# Design review: a minibinder against 4-hydroxyphenylacetate 3-monooxygenase reductase

The target was the reductase component of 4-hydroxyphenylacetate 3-monooxygenase from Thermaceae. The site spanned a helix and neighboring strands and loops, mixing hydrophobic side chains with charged ones.

Target sequence: MKEAFKEALARFASGVTVVAARLGEEERGMTATAFMSLSLEPPLVALAVSERAKLLPVLEGAGAFTVSLLREGQEAVSEHFAGRPKEGIALEEGRVKGALAVLRCRLHALYPGGDHRIVVGLVEEVELGEEGPPLVYFQRGYRRLVWPS

Starting minibinder, 93 residues: SGRTAEELEARKDEVRRPLGLALIAYLKVERDDEGIRRRLRALMAEMRELLRELEEAAKDDPEFAEQVALLRNNAEHTFGRVEDRIAELAAAQ

Here is the predicted structure of the unmutated complex.
């Protein structure tokens, strides 16, 4: 059951995000693919964060967080915040510089979700970066999006 | 409108912030320690007391009461995580 479930989820293509928060001197970022828009009015997003993630107490205590929607070419950023450190990668102004978009959120609600916490954010600010293709994750690997002409 | 969004967030932060900081620190602990357990349980008791105060303050304000109920639910979930971690460290002894 567990292996089949993981395989099914791997067949669901997604964008890639980095979720970040700061509480006092502690700043954390975490790569996340379990992200969705939730509501337009009010503007809400939702994401799943492991109960064991070091980000979670930072995000919870801060009451605020960012979501950076990664662009094609930001694979190293994704790897770094997924726990595979890469040199020269850091958050800047609380988010990933050069992302396709950044959502700055106030923590709206937290709900239990098994071994994850469902994090709901109220979007208070949107930064749009340069247009371009997204970073895509599918079948446990990064993929390129091909546009039909 | 008696309360601002900023005032409401500040009241919730009185619970969220200390719990977040305590959990961050406790996740770095590798050994069960009676002093640490006592401090964490004392903090959780203090946060429960503050939650009771907020619940009383909110009883005649339905929107505030909703926010406090959600805060209570989230805090109790975090309390459970802290107790689970304490038990986990104790079992490793």
């Amino acid at each position: 059951m567990k292996e089949a479930f993981k395989e099914a989820l791997a067949r669901f293509a997604s964008g890639v995000t980095v979720v970040a928060a700061r509480l006092g001197e502690e700043e954390r970022g975490m790569t996340a693919t379990a992200f969705m828009s939730l509501s337009l009015e009010p503007p809400l997003v939702a994401l799943a964060v492991s109960e064991r993630a070091k980000l979670l107490p930072v995000l919870e205590g801060a009451g605020a967080f960012t979501v950076s929607l990664l662009r094609e070419g930001q694979e190293a950023v994704s790897e770094h915040f997924a726990g595979r450190p890469k040199e020269g990668i850091a958050l800047e102004e609380g988010r990933v510089k050069g992302a396709l978009a950044v959502l700055r959120c106030r923590l709206h609600a937290l709900y239990p979700g098994g071994d994850h916490r469902i994090v709901v954010g109220l979007v208070e600010e949107v930064e749009l970066g340069e247009e371009g293709p997204p970073l895509v994750y599918f079948q446990r690997g990064y993929r390129r999006l091909v546009w039909p002409s | 409108s008696g309360r601002t969004a900023e005032e409401l967030e500040a009241r919730k932060d009185e619970v969220r912030r200390p719990l977040g900081l305590a959990l961050i620190a406790y996740l770095k602990v590798e050994r069960d320690d009676e002093g640490i357990r006592r401090r964490l349980r004392a903090l959780m008791a203090e946060m429960r007391e503050l939650l009771r105060e907020l619940e009383e303050a909110a009883k005649d304000d339905p929107e505030f009461a909703e926010q406090v109920a959600l805060l209570r639910n989230n805090a109790e979930h975090t309390f459970g995580r802290v107790e689970d971690r304490i038990a986990e460290l104790a079992a490793a002894q």

On binder helix 1, Arg17, Leu21, Leu23 and Ile24 covered a patch around target Leu23, Pro57 and Val58, while Glu9 and Lys28 formed salt bridges with target Arg106 and Glu26. Binder helix 3 met target Ala109, Leu110, Glu51, Glu60 and Arg117.

All structures and outcomes here were computed, not measured. Each variant was compared with its parent, the best design up to that point.

## 1. R17Q and H77Q

With R17Q and H77Q, predicted binding stayed put, and the parent was kept. Binder Gln17 lay against target Leu23 as the arginine had. Binder His77 had hydrogen-bonded to target Glu51 and Arg117, whereas Gln77 only grazed Leu110, Pro112 and Arg117. The contacts did not explain why losing those bonds cost so little.

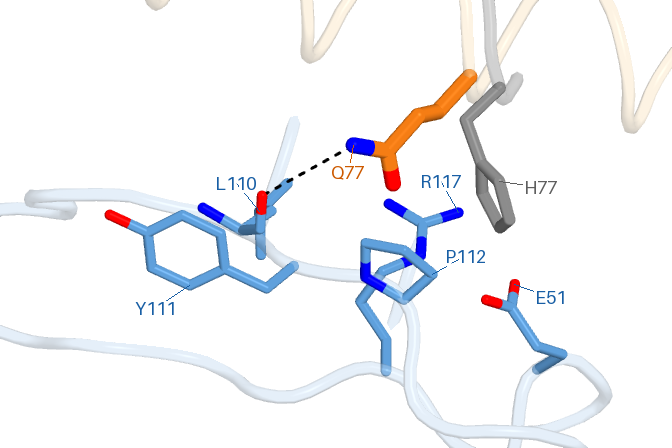
H77Q near target Glu51, Leu110, Pro112 and Arg117, with the old side chain gray, the new one orange and target residues blue. The close-ups each come from a single predicted structure, whose polar contacts are dashed; the text counts only contacts that most of the models share.

## 2. R17E and R81Q

In the R17E and R81Q variant, the modelled interaction was weakened, and no reliable pose emerged. In the parent, binder Arg17 touched target Leu23, and binder Arg81 held target Glu51 through a salt bridge and a backbone hydrogen bond. Glutamine cannot form that bridge, a plausible cost, although neither swap was isolated.

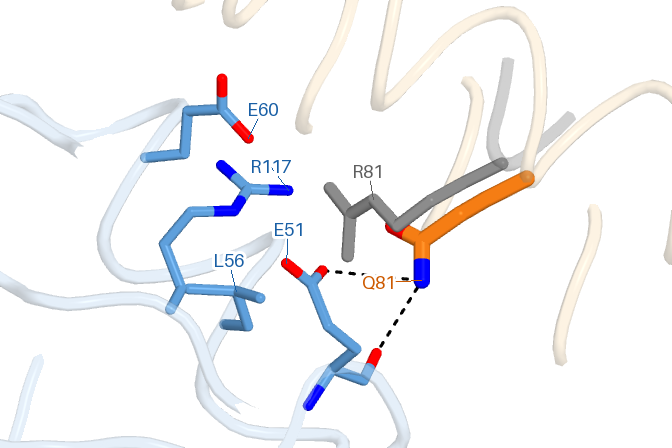
R81Q with target Glu51, Leu56, Glu60 and Arg117.

## 3. E9Q and H77E

For E9Q and H77E, the predicted binding verdict was strongly unfavorable. The binder could not be placed with confidence. E9Q removed the charge that had paired with target Arg106. H77E put a carboxylate where histidine had bonded to target Glu51, so repulsion may have contributed.

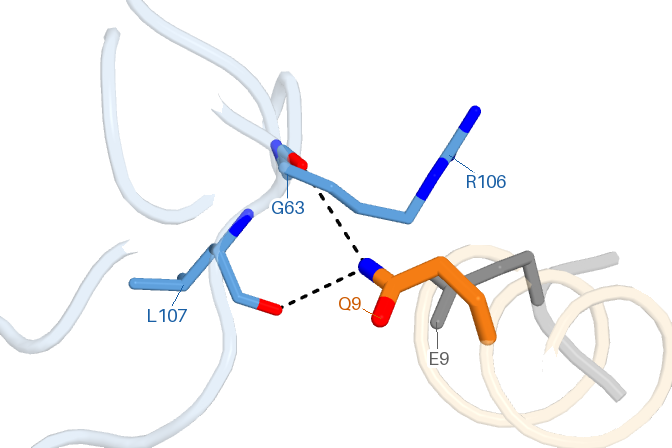
E9Q with target Gly63, Arg106 and Leu107.

## 4. E9Q and L21V

The computed effect of E9Q with L21V was unfavorable for binding, and the pose was uncertain. Besides giving up the salt bridge to target Arg106, the variant shortened binder Leu21, which had rested on target Leu23. Valine reaches less far and suits helices less well, but either swap could have been responsible.

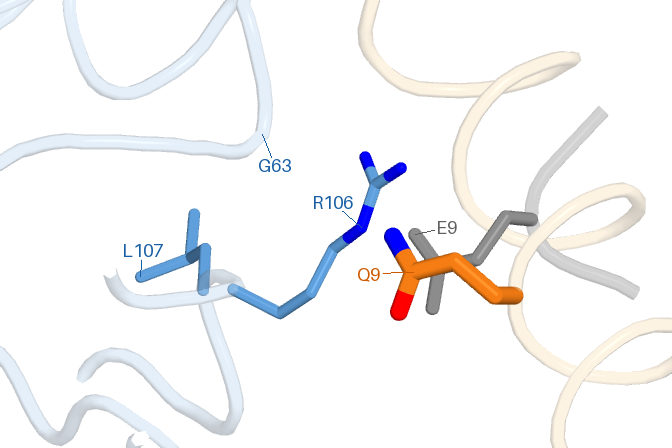
E9Q beside target Arg106, with Gly63 and Leu107.

## 5. L21Y and H77R

L21Y with H77R was a non-event for predicted binding, so the parent stayed. Binder Tyr21 kept the contact with target Leu23 and also reached Gly24. Binder Arg77 traded histidine's hydrogen bonds for a salt bridge to target Glu51 and contact with Pro112, but sat near the like charge of Arg117.

Among other changes, binder Asn74 gained a hydrogen bond to target Arg117, while binder Arg17 left target Leu23. Gains and losses may have cancelled.

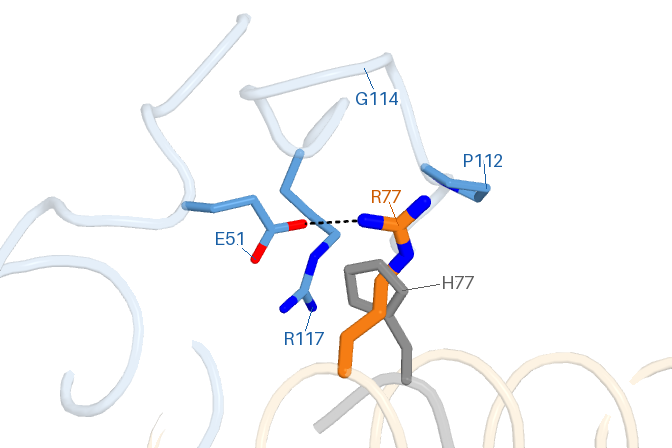
H77R with target Glu51, Pro112, Gly114 and Arg117.

## 6. R17K and H77S

R17K and H77S, placed in the parent, shifted predicted binding unfavorably and left no dependable pose. Lysine preserved the charge at binder position 17, whereas serine was probably too short to span target Glu51 and Arg117 as histidine had. That suggested a cost at position 77 without isolating it.

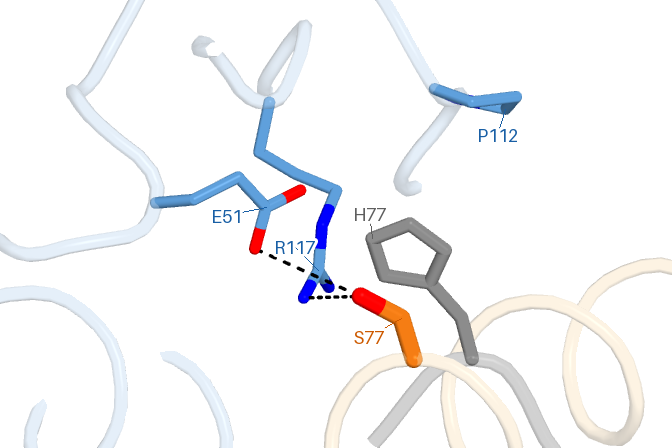
H77S with target Glu51, Pro112 and Arg117.

## 7. R17V and H77E

With R17V and H77E, predicted binding went down sharply, and the binder's placement was unresolved. Valine replaced the long side chain that had lain on target Leu23. H77E had now accompanied a large loss with different partners, consistent with an acid being unwelcome beside target Glu51, even with Arg117 nearby.

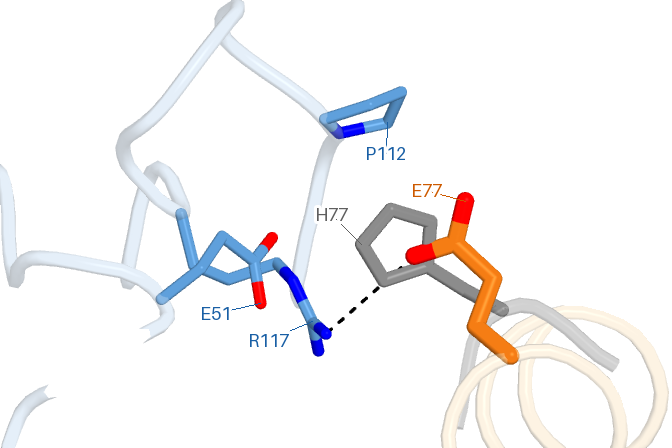
H77E with target Glu51, Pro112 and Arg117.

## 8. I24Y and N74R

In the I24Y and N74R variant, the modelled interaction was greatly weakened. Binder Ile24 had nestled against target Glu26, Pro57 and Val58, and binder Asn74 against target Leu110. Both replacements were bulkier and may have crowded the interface, though there was no trustworthy pose to confirm it.

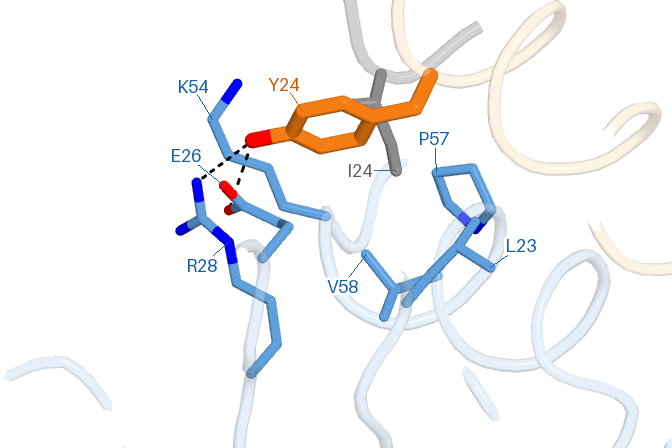
I24Y with target Leu23, Glu26, Pro57 and Val58.

## 9. E30P and Q67R

For E30P and Q67R, the predicted binding verdict was strongly favorable, and this variant became the parent. Neither binder position, 30 in a loop or 67 in helix 3, made steady contact with the target before or after.

Elsewhere, binder Arg16 gained hydrogen bonds to the backbone of target Gly61 and Ala62, and binder Ile24 exchanged target Pro57 for Leu23. Binder Glu9 and Asn74 lost their packing against target Arg106 and Leu110, respectively. Proline may have stiffened the loop, or the more positive charge may have suited the site's glutamates, but the contacts established no cause.

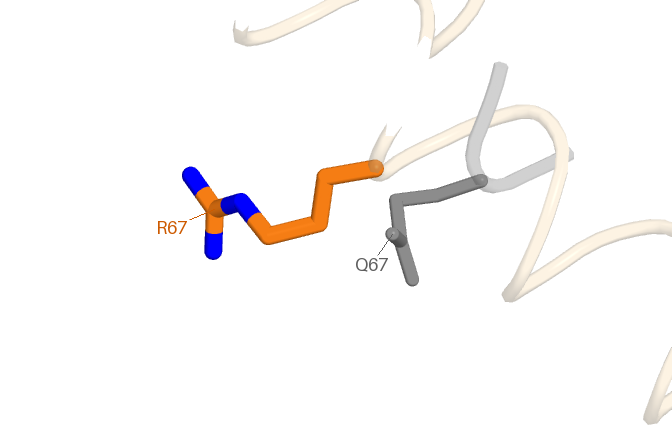
Q67R, with no target residue close enough to be drawn.

## 10. P18E and F64L

The computed effect of P18E with F64L was favorable for binding, and both swaps were carried forward. Neither the old nor the new residues engaged the target consistently, so contacts did not explain the gain. Removing a proline from binder helix 1 might have steadied it, though the smaller side chain in helix 3 could also have mattered.

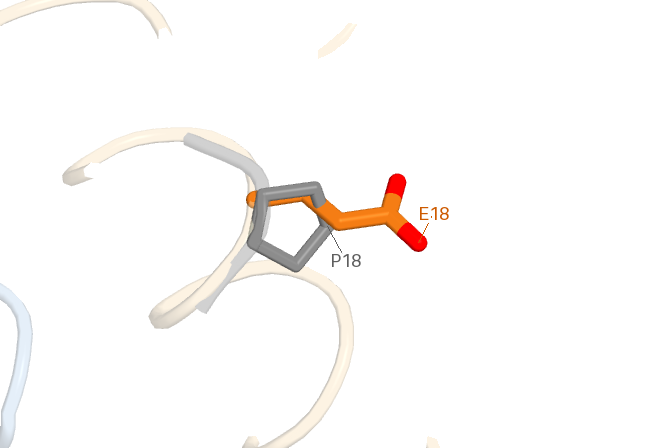
P18E, with no target residue near enough to show.

## 11. N73Q and H77S

N73Q with H77S was a large loss for predicted binding. In the current parent, binder Asn73 and His77 both hydrogen-bonded to the backbone of target Leu110, and His77 also bonded to target Arg117. Gln73 instead leaned on target Pro112, Ser77 scarcely reached target Glu51 and Arg117, and the pose shifted. Backbone bonds demand precise geometry, which these side chains apparently could not supply.

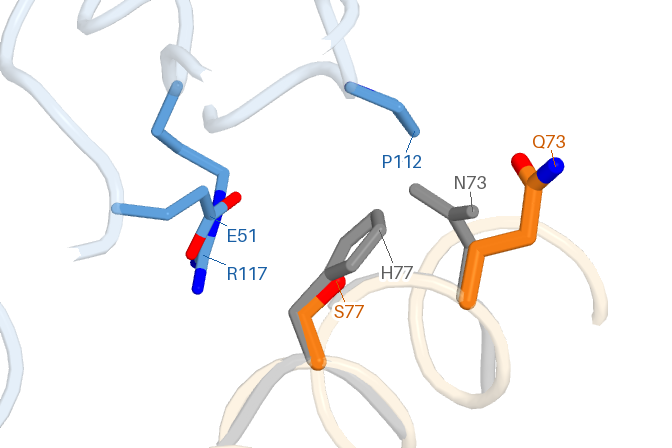
H77S and N73Q with target Glu51, Pro112 and Arg117, the old binder laid onto the new pose.

## 12. N73E and H77Q

N73E and H77Q, placed in the parent, shifted predicted binding very unfavorably. Again their bonds to the target Leu110 backbone disappeared: binder Glu73 rested on target Pro112, and Gln77 made only glancing contacts. The binder moved, and its Arg16 lost the bonds to target Gly61 and Ala62. H77Q had been tolerated in variant 1, so the cost may have come from N73E or from this parent's greater reliance on histidine.

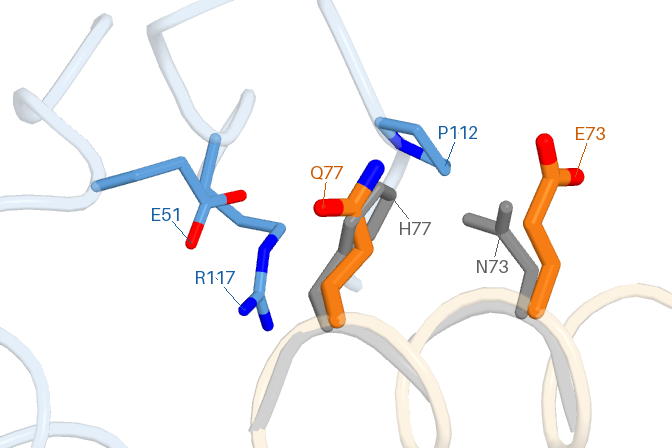
H77Q and N73E with target Glu51, Pro112 and Arg117, the old binder laid onto the new pose.

## 13. K12Q and T78I

With K12Q and T78I, predicted binding went up, and the variant became the parent. Binder position 12 had no lasting target contact either way. Binder Thr78 had hydrogen-bonded to target Glu60, whereas Ile78 packed against it. Nonpolar contact with the glutamate's carbon chain may have outweighed the lost bond, although K12Q could have contributed. The gain came despite binder Arg81 nearing the like charge of target Arg117.

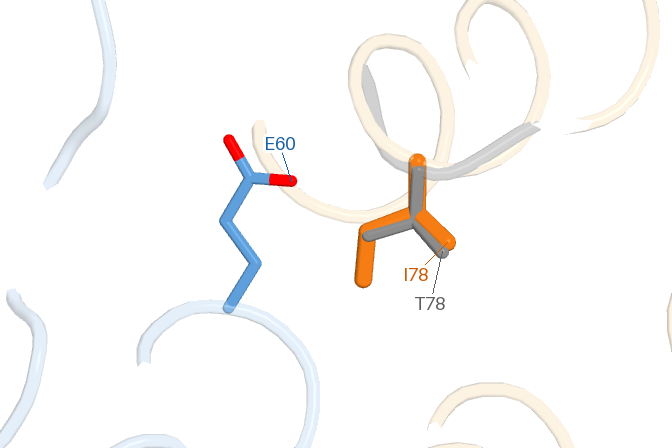
T78I with target Glu60.

## 14. R17L and R81N

In the R17L and R81N variant, the modelled interaction was greatly weakened. Binder Leu17 retained the contact with target Leu23. Binder Arg81 had formed salt bridges with target Glu51 and Glu60, bonded to the Glu51 backbone and lain against Leu56, while Asn81 merely brushed Glu60. As in variant 2, losing arginine's reach and charge was the likelier cause.

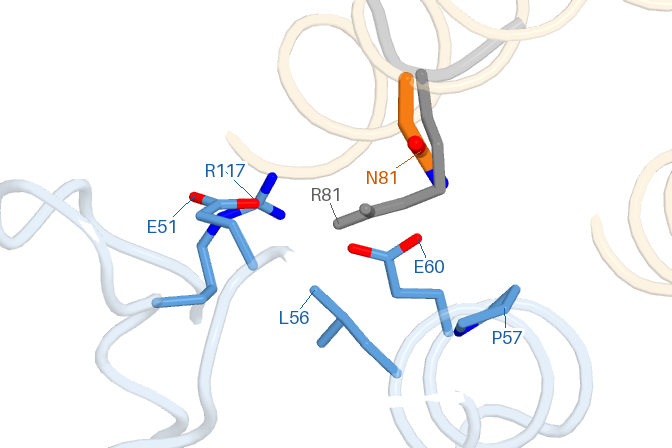
R81N with target Glu51, Leu56, Glu60 and Arg117.

## 15. G20E and L21F

G20E with L21F was a large loss for predicted binding, with no credible pose. Binder Gly20 had sat just within reach of target Leu23 and Gly61, and binder Leu21 against target Leu23. Since tyrosine had been accommodated at position 21 in variant 5, crowding by glutamate at position 20 seemed the more probable explanation.

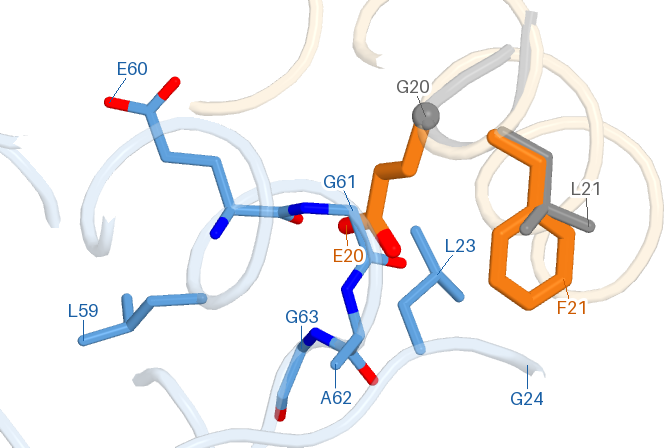
G20E and L21F with target Leu23, Gly24, Glu60 and Gly61, the variant laid onto the earlier design's pose.

## The final design and what the target favored

Variant 13 was best overall, with predicted binding far better than the start. It carried E30P, Q67R, P18E, F64L, K12Q and T78I.

Final sequence: SGRTAEELEARQDEVRRELGLALIAYLKVPRDDEGIRRRLRALMAEMRELLRELEEAAKDDPELAERVALLRNNAEHIFGRVEDRIAELAAAQ

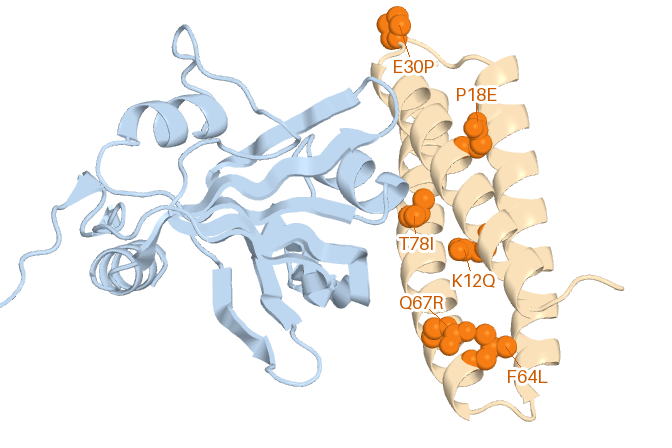
The final complex, with the target pale blue, the binder pale orange and side chains that differ from the start as orange spheres.

On binder helix 1, the predictions favored nonpolar contact from Leu21, Ile24, Leu27 and the side chain of Arg17 over target Leu23, Pro57 and Val58. Long basic residues flanked this patch: binder Arg16 bonded to the backbone of target Gly61 and Ala62, and binder Lys28 paired with target Glu26.

On helix 3, they favored Asn73, Asn74 and His77 as hydrogen-bond partners for the target backbone around Leu110. Hydrophobic Leu70 and Ile78 rested on target His108 and Glu60, and the long, positive Arg81 bridged target Glu51 and Glu60.

The predictions disfavored variants with glutamate or serine at binder position 77, shorter neutral residues at 81, or larger residues at 20, 24, 73 or 74, though paired swaps left each attribution tentative. They favored preserving those contacts while changing positions away from the interface, where most of the retained swaps lay.